The target is a host attachment protein from Pseudoxanthomonas.

Target sequence: MSITWILVADRSRARLLSLDSDEGLVRQLECFTNAEGRMRPRELESDRPPTTHDRFGHGRHAVEPHTPSARKVADRFAQQVRDALESGRSEHAFDELVLIAPARFLGALHHAMGPHLRERVALQIAKELTGADERSILSHIERALQQKVEAPSSQATG

Starting nanobody, numbered sequentially along the chain: QVQLQESGGGLVQAGGSLRLSCAASGYTGMLFAMGWYRQAPGKEREFVAAITRRGSTNYADSVKGRFTISRDNAKNTVYLQMNSLKPEDTAVYYCAASLVAYGGYGYWGQGTQVTVSS

The predicted pose of the binder on its target:
């Protein structure tokens, strides 16, 4: 038992890394890009075909309220990422899972995950680290696995 | 939460022996290497010995032949057998652990005092 998958994600990108604890090696397995998550709201609506509908016709306006389109895009991306994680779980590709993402996207991931996948989560870190290098990612994991920061002696364990 | 707890320090005469232990607790399944550093008064912390999950060992030149590191993976515990102790081995000995084969150690114990009298 020696493989941990580390997901580093936000609403626009995700990086999937593997930590092999027998060899002490990290490898990058896959990168995901959310093409919808990088579109501005105006671009999402402009992909709609020209129609004779009025501005409030319901055919192509299902996501008219401002917030729902951004939320729906993030939820779809979380489901895409979840599917990759579930595939790995079912194939026994990892023993434990670490999730690193901003708090809102962690919520989206958690909502999309089933109970078997949730059981694999050993650690969650509410930070945006998709642009961080591997050493920085590992440093955050190391700190999170120690005693909580609010504890009076957290600095003394260093 | 990963925690490292050292034990086995104490006072010993030159030429004597001590055995240090370091037990790791918490989410230890990700730990790759464990080892020992020491710090004498007024000196920088220095490497002593390390052992990987697969049993590969590494020693500082100053302790080779006298110190032996070993690991019980089932107990997540590493041991440092210190033989032929010298007054210059006097230091606080710290257990350390890492997730990877490169870079520094990310986890440290509180230390245990070893004092070797002449």
């Amino acid at each position: 038992m020696s493989i941990t998958w580390i997901l580093v994600a936000d609403r626009s990108r995700a990086r999937l890394l593997s930590l092999d604890s027998d060899e002490g090696l990290v490898r990058q397995l896959e990168c995901f890009t959310n093409a919808e998550g990088r579109m501005r709201p105006r671009e999402l609506e402009s992909d709609r075909p020209p129609t004779t509908h009025d501005r409030f016709g319901h055919g192509r306006h299902a996501v008219e309220p401002h917030t729902p389109s951004a939320r729906k895009v993030a939820d779809r991306f979380a489901q895409q990422v979840r599917d990759a994680l579930e595939s790995g779980r079912s194939e026994h590709a990892f023993d434990e899972l670490v999730l690193i993402a901003p708090a809102r996207f962690l919520g989206a991931l958690h909502h999309a995950m089933g109970p078997h996948l949730r059981e694999r989560v050993a650690l969650q870190i509410a930070k945006e680290l998709t642009g961080a290098d591997e050493r920085s990612i590992l440093s955050h994991i190391e700190r999170a696995l120690q005693q909580k920061v609010e504890a009076p002696s957290s600095q003394a364990t260093g | 939460q990963v925690q490292l707890q050292e034990s086995g320090g104490g006072l010993v005469q030159a030429g004597g022996s001590l055995r240090l232990s370091c037990a790791a607790s918490g989410y230890t399944g990700m730990l790759f290497a464990m080892g020992w550093y020491r710090q004498a008064p007024g000196k920088e912390r220095e490497f002593v010995a390390a052992i990987t999950r697969r049993g590969s060992t590494n020693y500082a030149d100053s302790v080779k032949g006298r110190f032996t590191i070993s690991r019980d993976n089932a107990k997540n515990t590493v041991y440092l057998q210190m033989n032929s102790l010298k007054p210059e081995d006097t230091a606080v000995y710290y257990c350390a652990a890492s997730l990877v084969a490169y870079g520094g150690y990310g986890y440290w114990g509180q230390g245990t005092q070893v004092t070797v009298s002449s």

All structures and changes in binding described here are computed predictions rather than measurements.

Carrying G106A in CDR3, the nanobody is predicted to form a more stable complex than the starting design. Gly106 only grazes the target's helical residues Glu142 and Gln146, whereas alanine packs against Glu142, and the binder's Leu99 gains contact with target Leu145. The added methyl group probably fills a small gap. This mutant becomes the current lead.

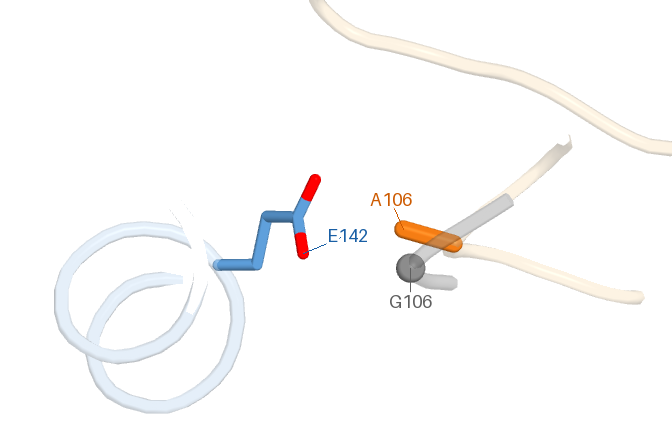
G106A beside target Glu142, with the old side chain in gray, the new one in orange and target residues in blue. Here and below, any dashes link polar atoms that lie close in one sampled model; the text goes by what most predictions agree on, which may be fewer bonds.

The complex formed by the mutant bearing L31F, in CDR1, is likely looser than that of the current lead. Leucine and phenylalanine both merely brush target Ser21, so the contacts offer no explanation. Leu31 stays.

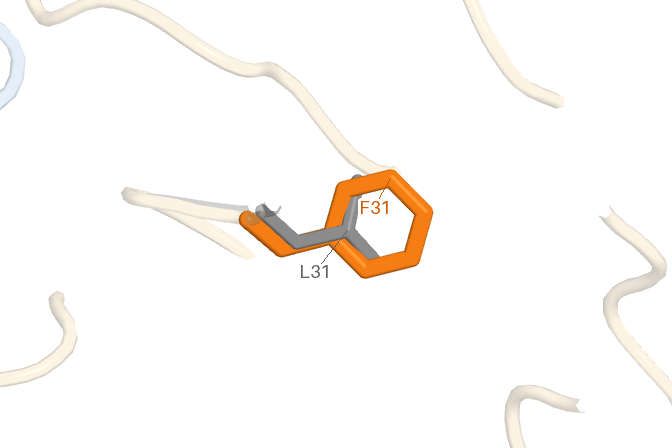
L31F, with no target residue near enough to be drawn.

When you put Y102F into CDR3, predicted affinity falls sharply. Tyr102 hydrogen-bonds to target Glu134 and packs against Leu138. Phenylalanine lacks the hydroxyl for that bond, which may account for the loss, but the mutant cannot be placed reliably on the target. Tyrosine is retained.

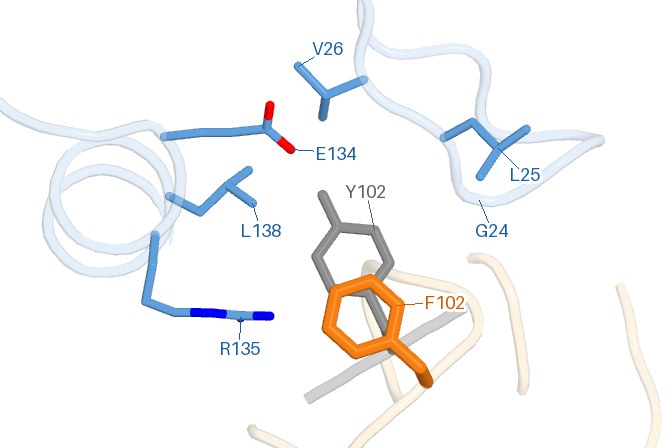
Y102F laid onto the earlier design's pose, near target Glu134, Arg135 and Leu138.

With L99W in CDR3, the modelled complex appears far less stable than the current lead's. Leu99 rests against Glu142 and Leu145 on the target helix, and with tryptophan no dependable binding arrangement emerges. The double ring is probably too bulky for this space.

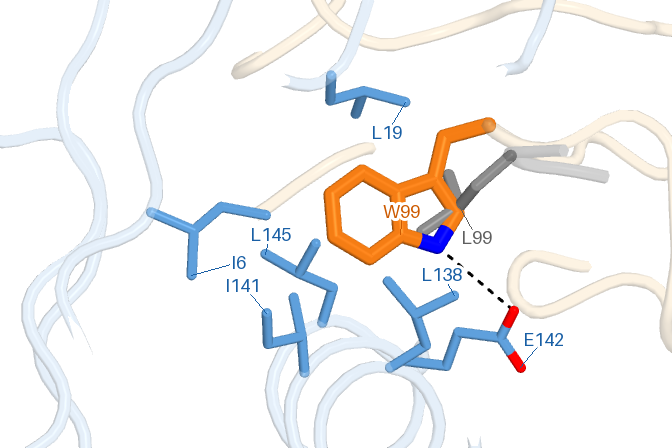
L99W among target Leu19, Leu138, Ile141, Glu142 and Leu145.

The mutant bearing R53H, in CDR2, is expected to bind much more loosely than the current lead. Arg53 packs against the target's loop residues Ser21 and Asp22 and forms a salt bridge with the latter. Histidine makes only a hydrogen bond to Asp22. Shorter and mostly uncharged, it seems a poor partner for this acidic loop.

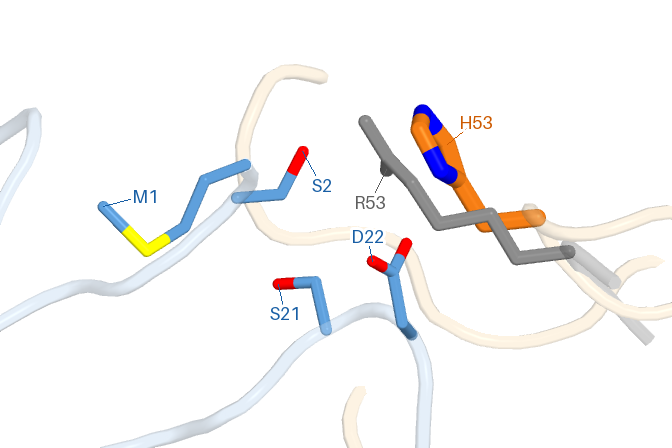
R53H beside target Ser21 and Asp22.

Introducing L99F lowers predicted affinity steeply. In place of leucine's packing on target Glu142 and Leu145, there is again no convincing bound structure. Phenylalanine is hydrophobic too, so the likely difficulty is the size and rigidity of an aromatic ring.

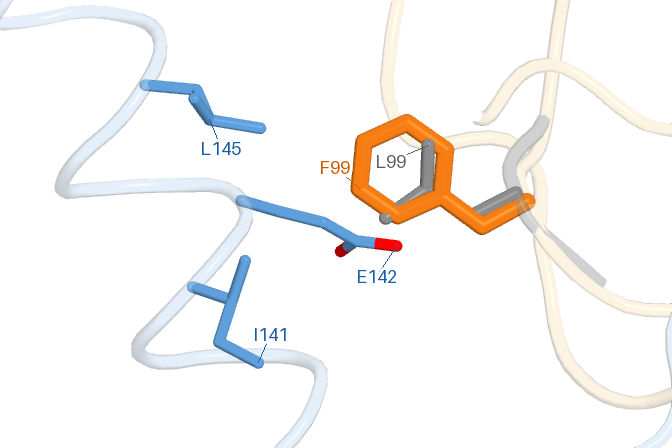
L99F beside target Ile141, Glu142 and Leu145.

Carrying F32K in CDR1, the binder gives a modelled complex far less stable than the current lead's. Phe32 lies against target Asp22, Glu23 and Gly24, while the lysine mutant's position on the target is uncertain. Although a positive charge might seem suited to two acidic neighbors, the ring's flat packing surface apparently matters more.

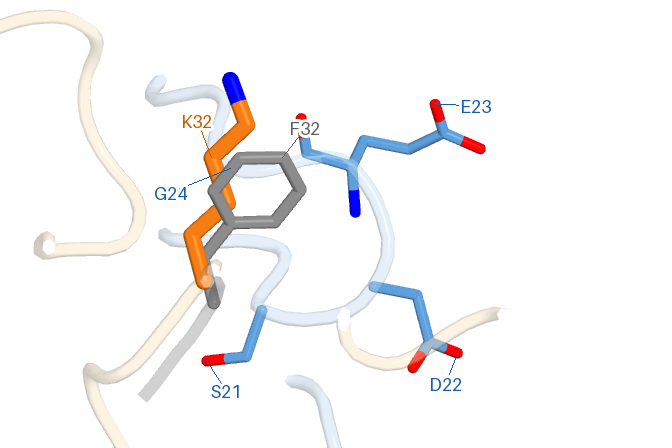
F32K laid onto the earlier design's pose, beside target Asp22, Glu23 and Gly24.

The complex with the F32R mutant is likely much looser than with the current lead. Arginine also yields no trustworthy arrangement to replace the ring's contacts with target Asp22, Glu23 and Gly24. The two basic substitutions suggest that charge cannot stand in for packing here, and Phe32 stays.

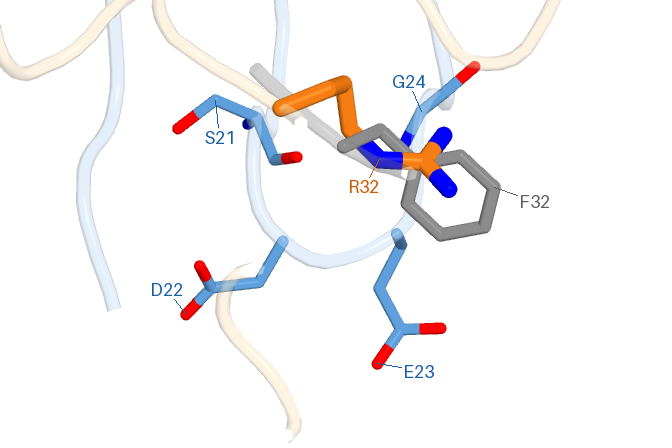
F32R next to target Ser21, Asp22, Glu23 and Gly24.

When you put A101R into CDR3, predicted affinity rises. Ala101 packs on target Gly24 and makes a backbone-to-backbone hydrogen bond with it. Arginine keeps both and adds a salt bridge to target Glu23 and a hydrogen bond to its backbone. The binder's Arg54 also gains a salt bridge to target Asp22. Here, charge supplements the existing contacts, which probably explains the benefit.

Meanwhile, the binder's Tyr102 loses its contacts with target Glu134 and Leu138, so these are not indispensable in this mutant. It becomes the current lead.

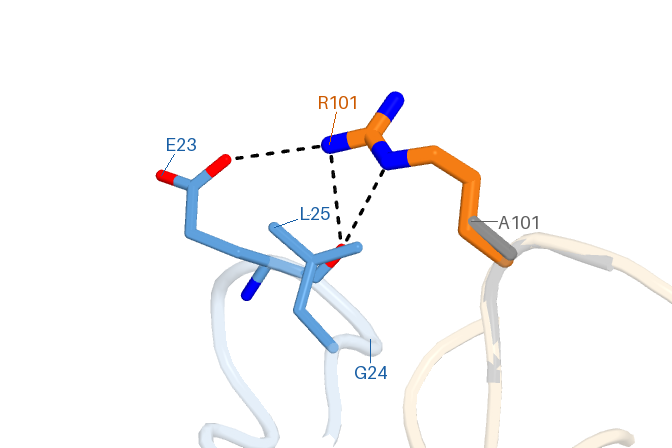
A101R beside target Glu23, Gly24 and Leu25.

With L99I, the predicted complex appears less stable than the current lead's. Isoleucine still touches target Glu142 but exchanges Leu145 for Leu19, and the binder's Val100 loses its packing on target Gly24. Branching closer to the backbone may shift how CDR3 sits. Leucine is kept.

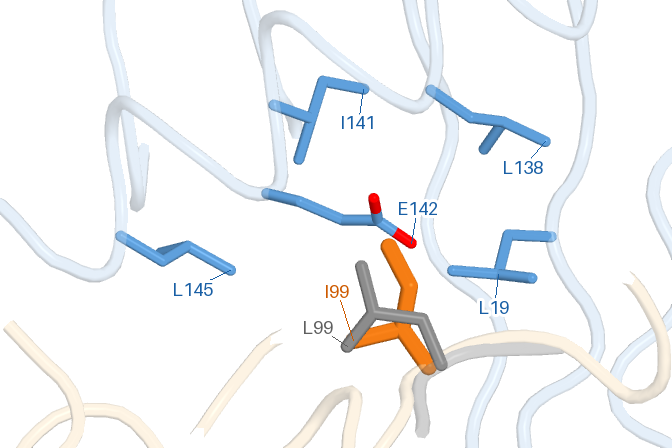
L99I among target Leu19, Leu138, Glu142 and Leu145.

The complex formed by the mutant bearing G29R, in CDR1, is likely tighter than that of the current lead. Gly29 scarcely reaches target Ser21, whereas arginine packs against Glu96, on a target strand, and forms a salt bridge with it. The binder's Arg53 also gains a hydrogen bond to the backbone of target Ser21. A long basic side chain seems to recruit an otherwise underused acidic partner, and this mutant takes over as the current lead.

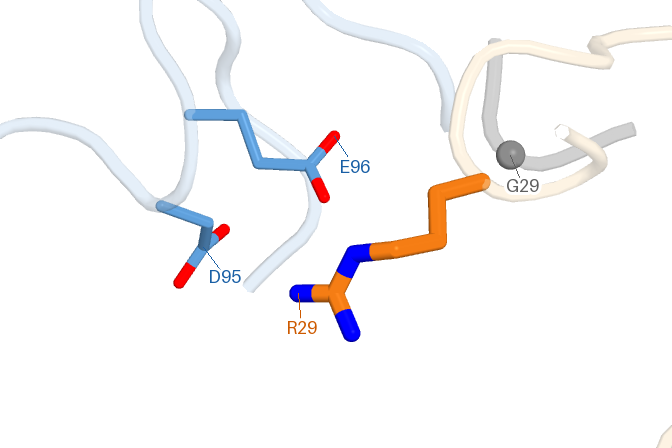
G29R near target Asp95 and Glu96.

Putting M30Q into CDR1 causes a large drop in predicted affinity. Met30 packs against target Leu19, and its backbone hydrogen-bonds to Ser21. Glutamine preserves that bond and adds one to target Glu96, but gives up the Leu19 contact, while the binder's Arg53 loses its bond to the Ser21 backbone. A new polar contact apparently cannot repay the lost hydrophobic packing.

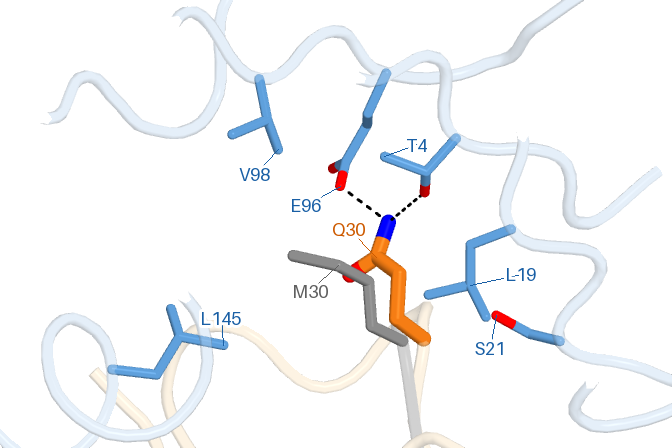
M30Q among target Thr4, Leu19, Ser21, Glu96 and Val98.

Carrying A106I, the modelled complex appears less stable than the current lead's. Isoleucine packs on target Glu142 as alanine does, gaining no new partner, and the binder's Arg53 loses its hydrogen bond to the target's Ser21 backbone. Since alanine also outperforms glycine, this site seems to have room for a methyl group but little use for more.

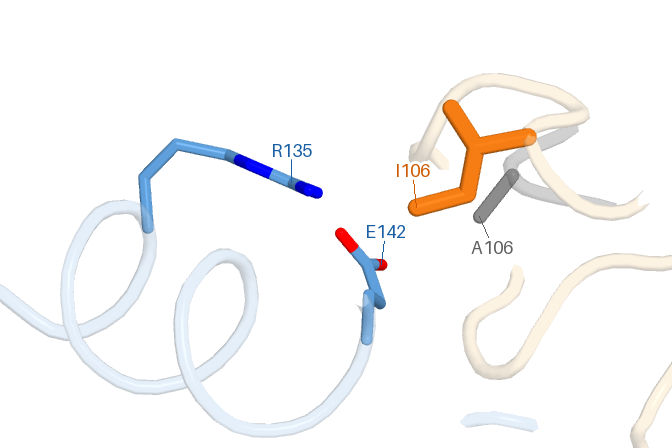
A106I near target Arg135 and Glu142.

The mutant bearing R53M is expected to form a much looser complex than the current lead. Methionine makes no lasting contact with the target, forfeiting arginine's packing, its salt bridge to Asp22 and its hydrogen bond to the Ser21 backbone. The binder's Tyr107 also loses contact with target Leu145. Together with the histidine result, this suggests that the position needs both reach and positive charge.

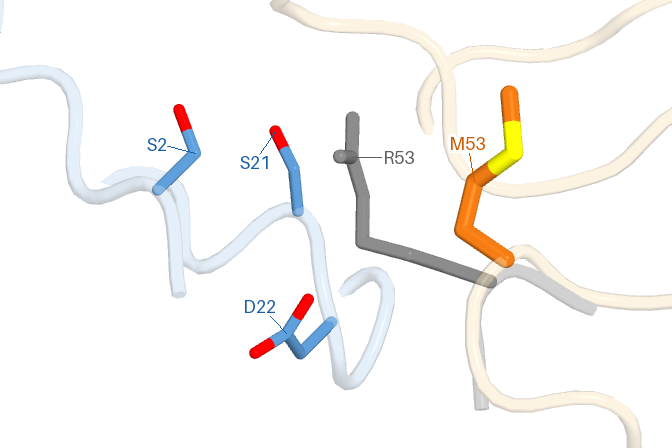
R53M near target Ser2, Ser21 and Asp22.

When you put L99I into the current lead, which now contains Arg29, predicted affinity roughly holds. Isoleucine again keeps target Glu142 and loses Leu145. The binder's Arg101 gains packing on target Leu25, while its Val2 loses a backbone hydrogen bond to Leu145 and its Tyr107 stops packing there. These changes may offset one another. Isoleucine offers no advantage in either background, so leucine stays.

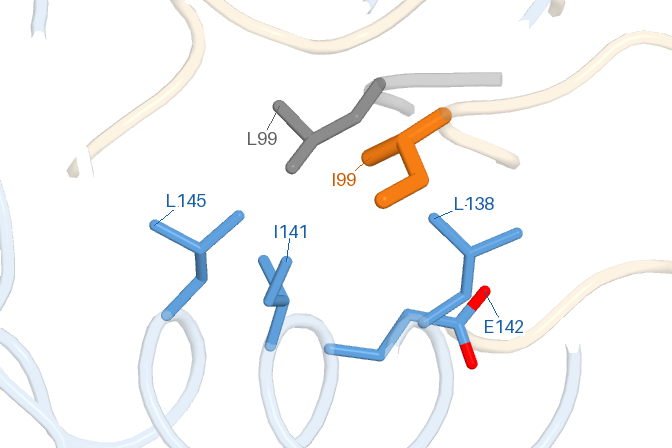
L99I beside target Leu138, Ile141, Glu142 and Leu145.

With L31F added to the current lead, the predicted complex appears more stable. Like leucine, phenylalanine hardly touches target Ser21, but the binder's framework residue Val2 gains packing on target Leu145 and a backbone hydrogen bond to Gln146. Any benefit is probably indirect. The same mutation was unfavorable before Arg29 and Arg101 were present, and its own contacts do not explain the reversal. This mutant becomes the current lead.

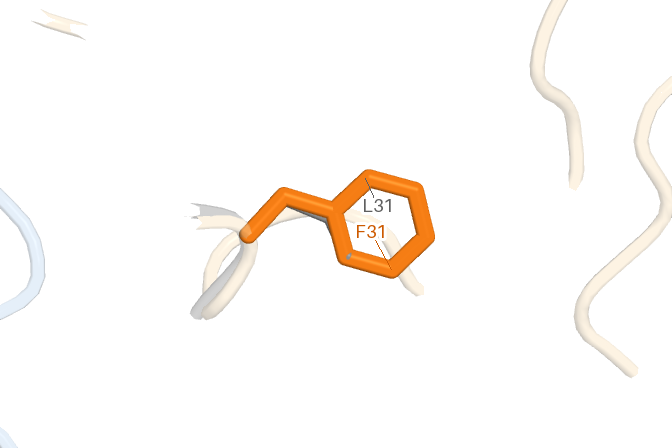
L31F, with no target residue close enough to show.

The best design overall combines G29R, L31F, A101R and G106A. It is predicted to bind far better than the starting nanobody, with a confidently modelled interface.

Its sequence: QVQLQESGGGLVQAGGSLRLSCAASGYTRMFFAMGWYRQAPGKEREFVAAITRRGSTNYADSVKGRFTISRDNAKNTVYLQMNSLKPEDTAVYYCAASLVRYGGYAYWGQGTQVTVSS

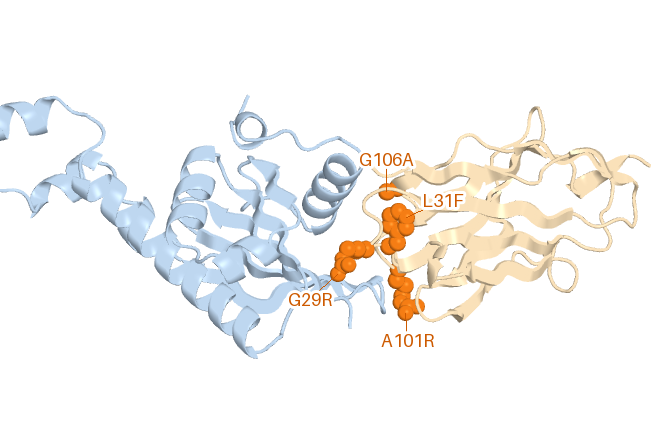
The final complex, with the target in pale blue, the binder in pale orange and side chains that differ from the start as orange spheres.

For this target, the predictions favor positive charge around a core of closely fitted packing. The binder's Arg53, Arg54 and Arg101 engage the target's acidic loop at Asp22 and Glu23, while its Arg29 pairs with target Glu96. Binder position 32 favors an aromatic ring against that loop, and position 30 a hydrophobic chain such as methionine against target Thr4 and Leu19.

Along the target helix from Leu138 to Gln146, the predictions favor leucine at binder position 99 and alanine at 106, supported by the untested contacts of Val2, Tyr27, Val100 and Tyr107. Tyrosine is preferred to phenylalanine at 102, although its contacts do not persist, and phenylalanine at 31 helps only in the later background. The changes to avoid are aromatic rings at 99, extra bulk at 106, basic residues at 32, a polar side chain at 30 and loss of the arginine at 53.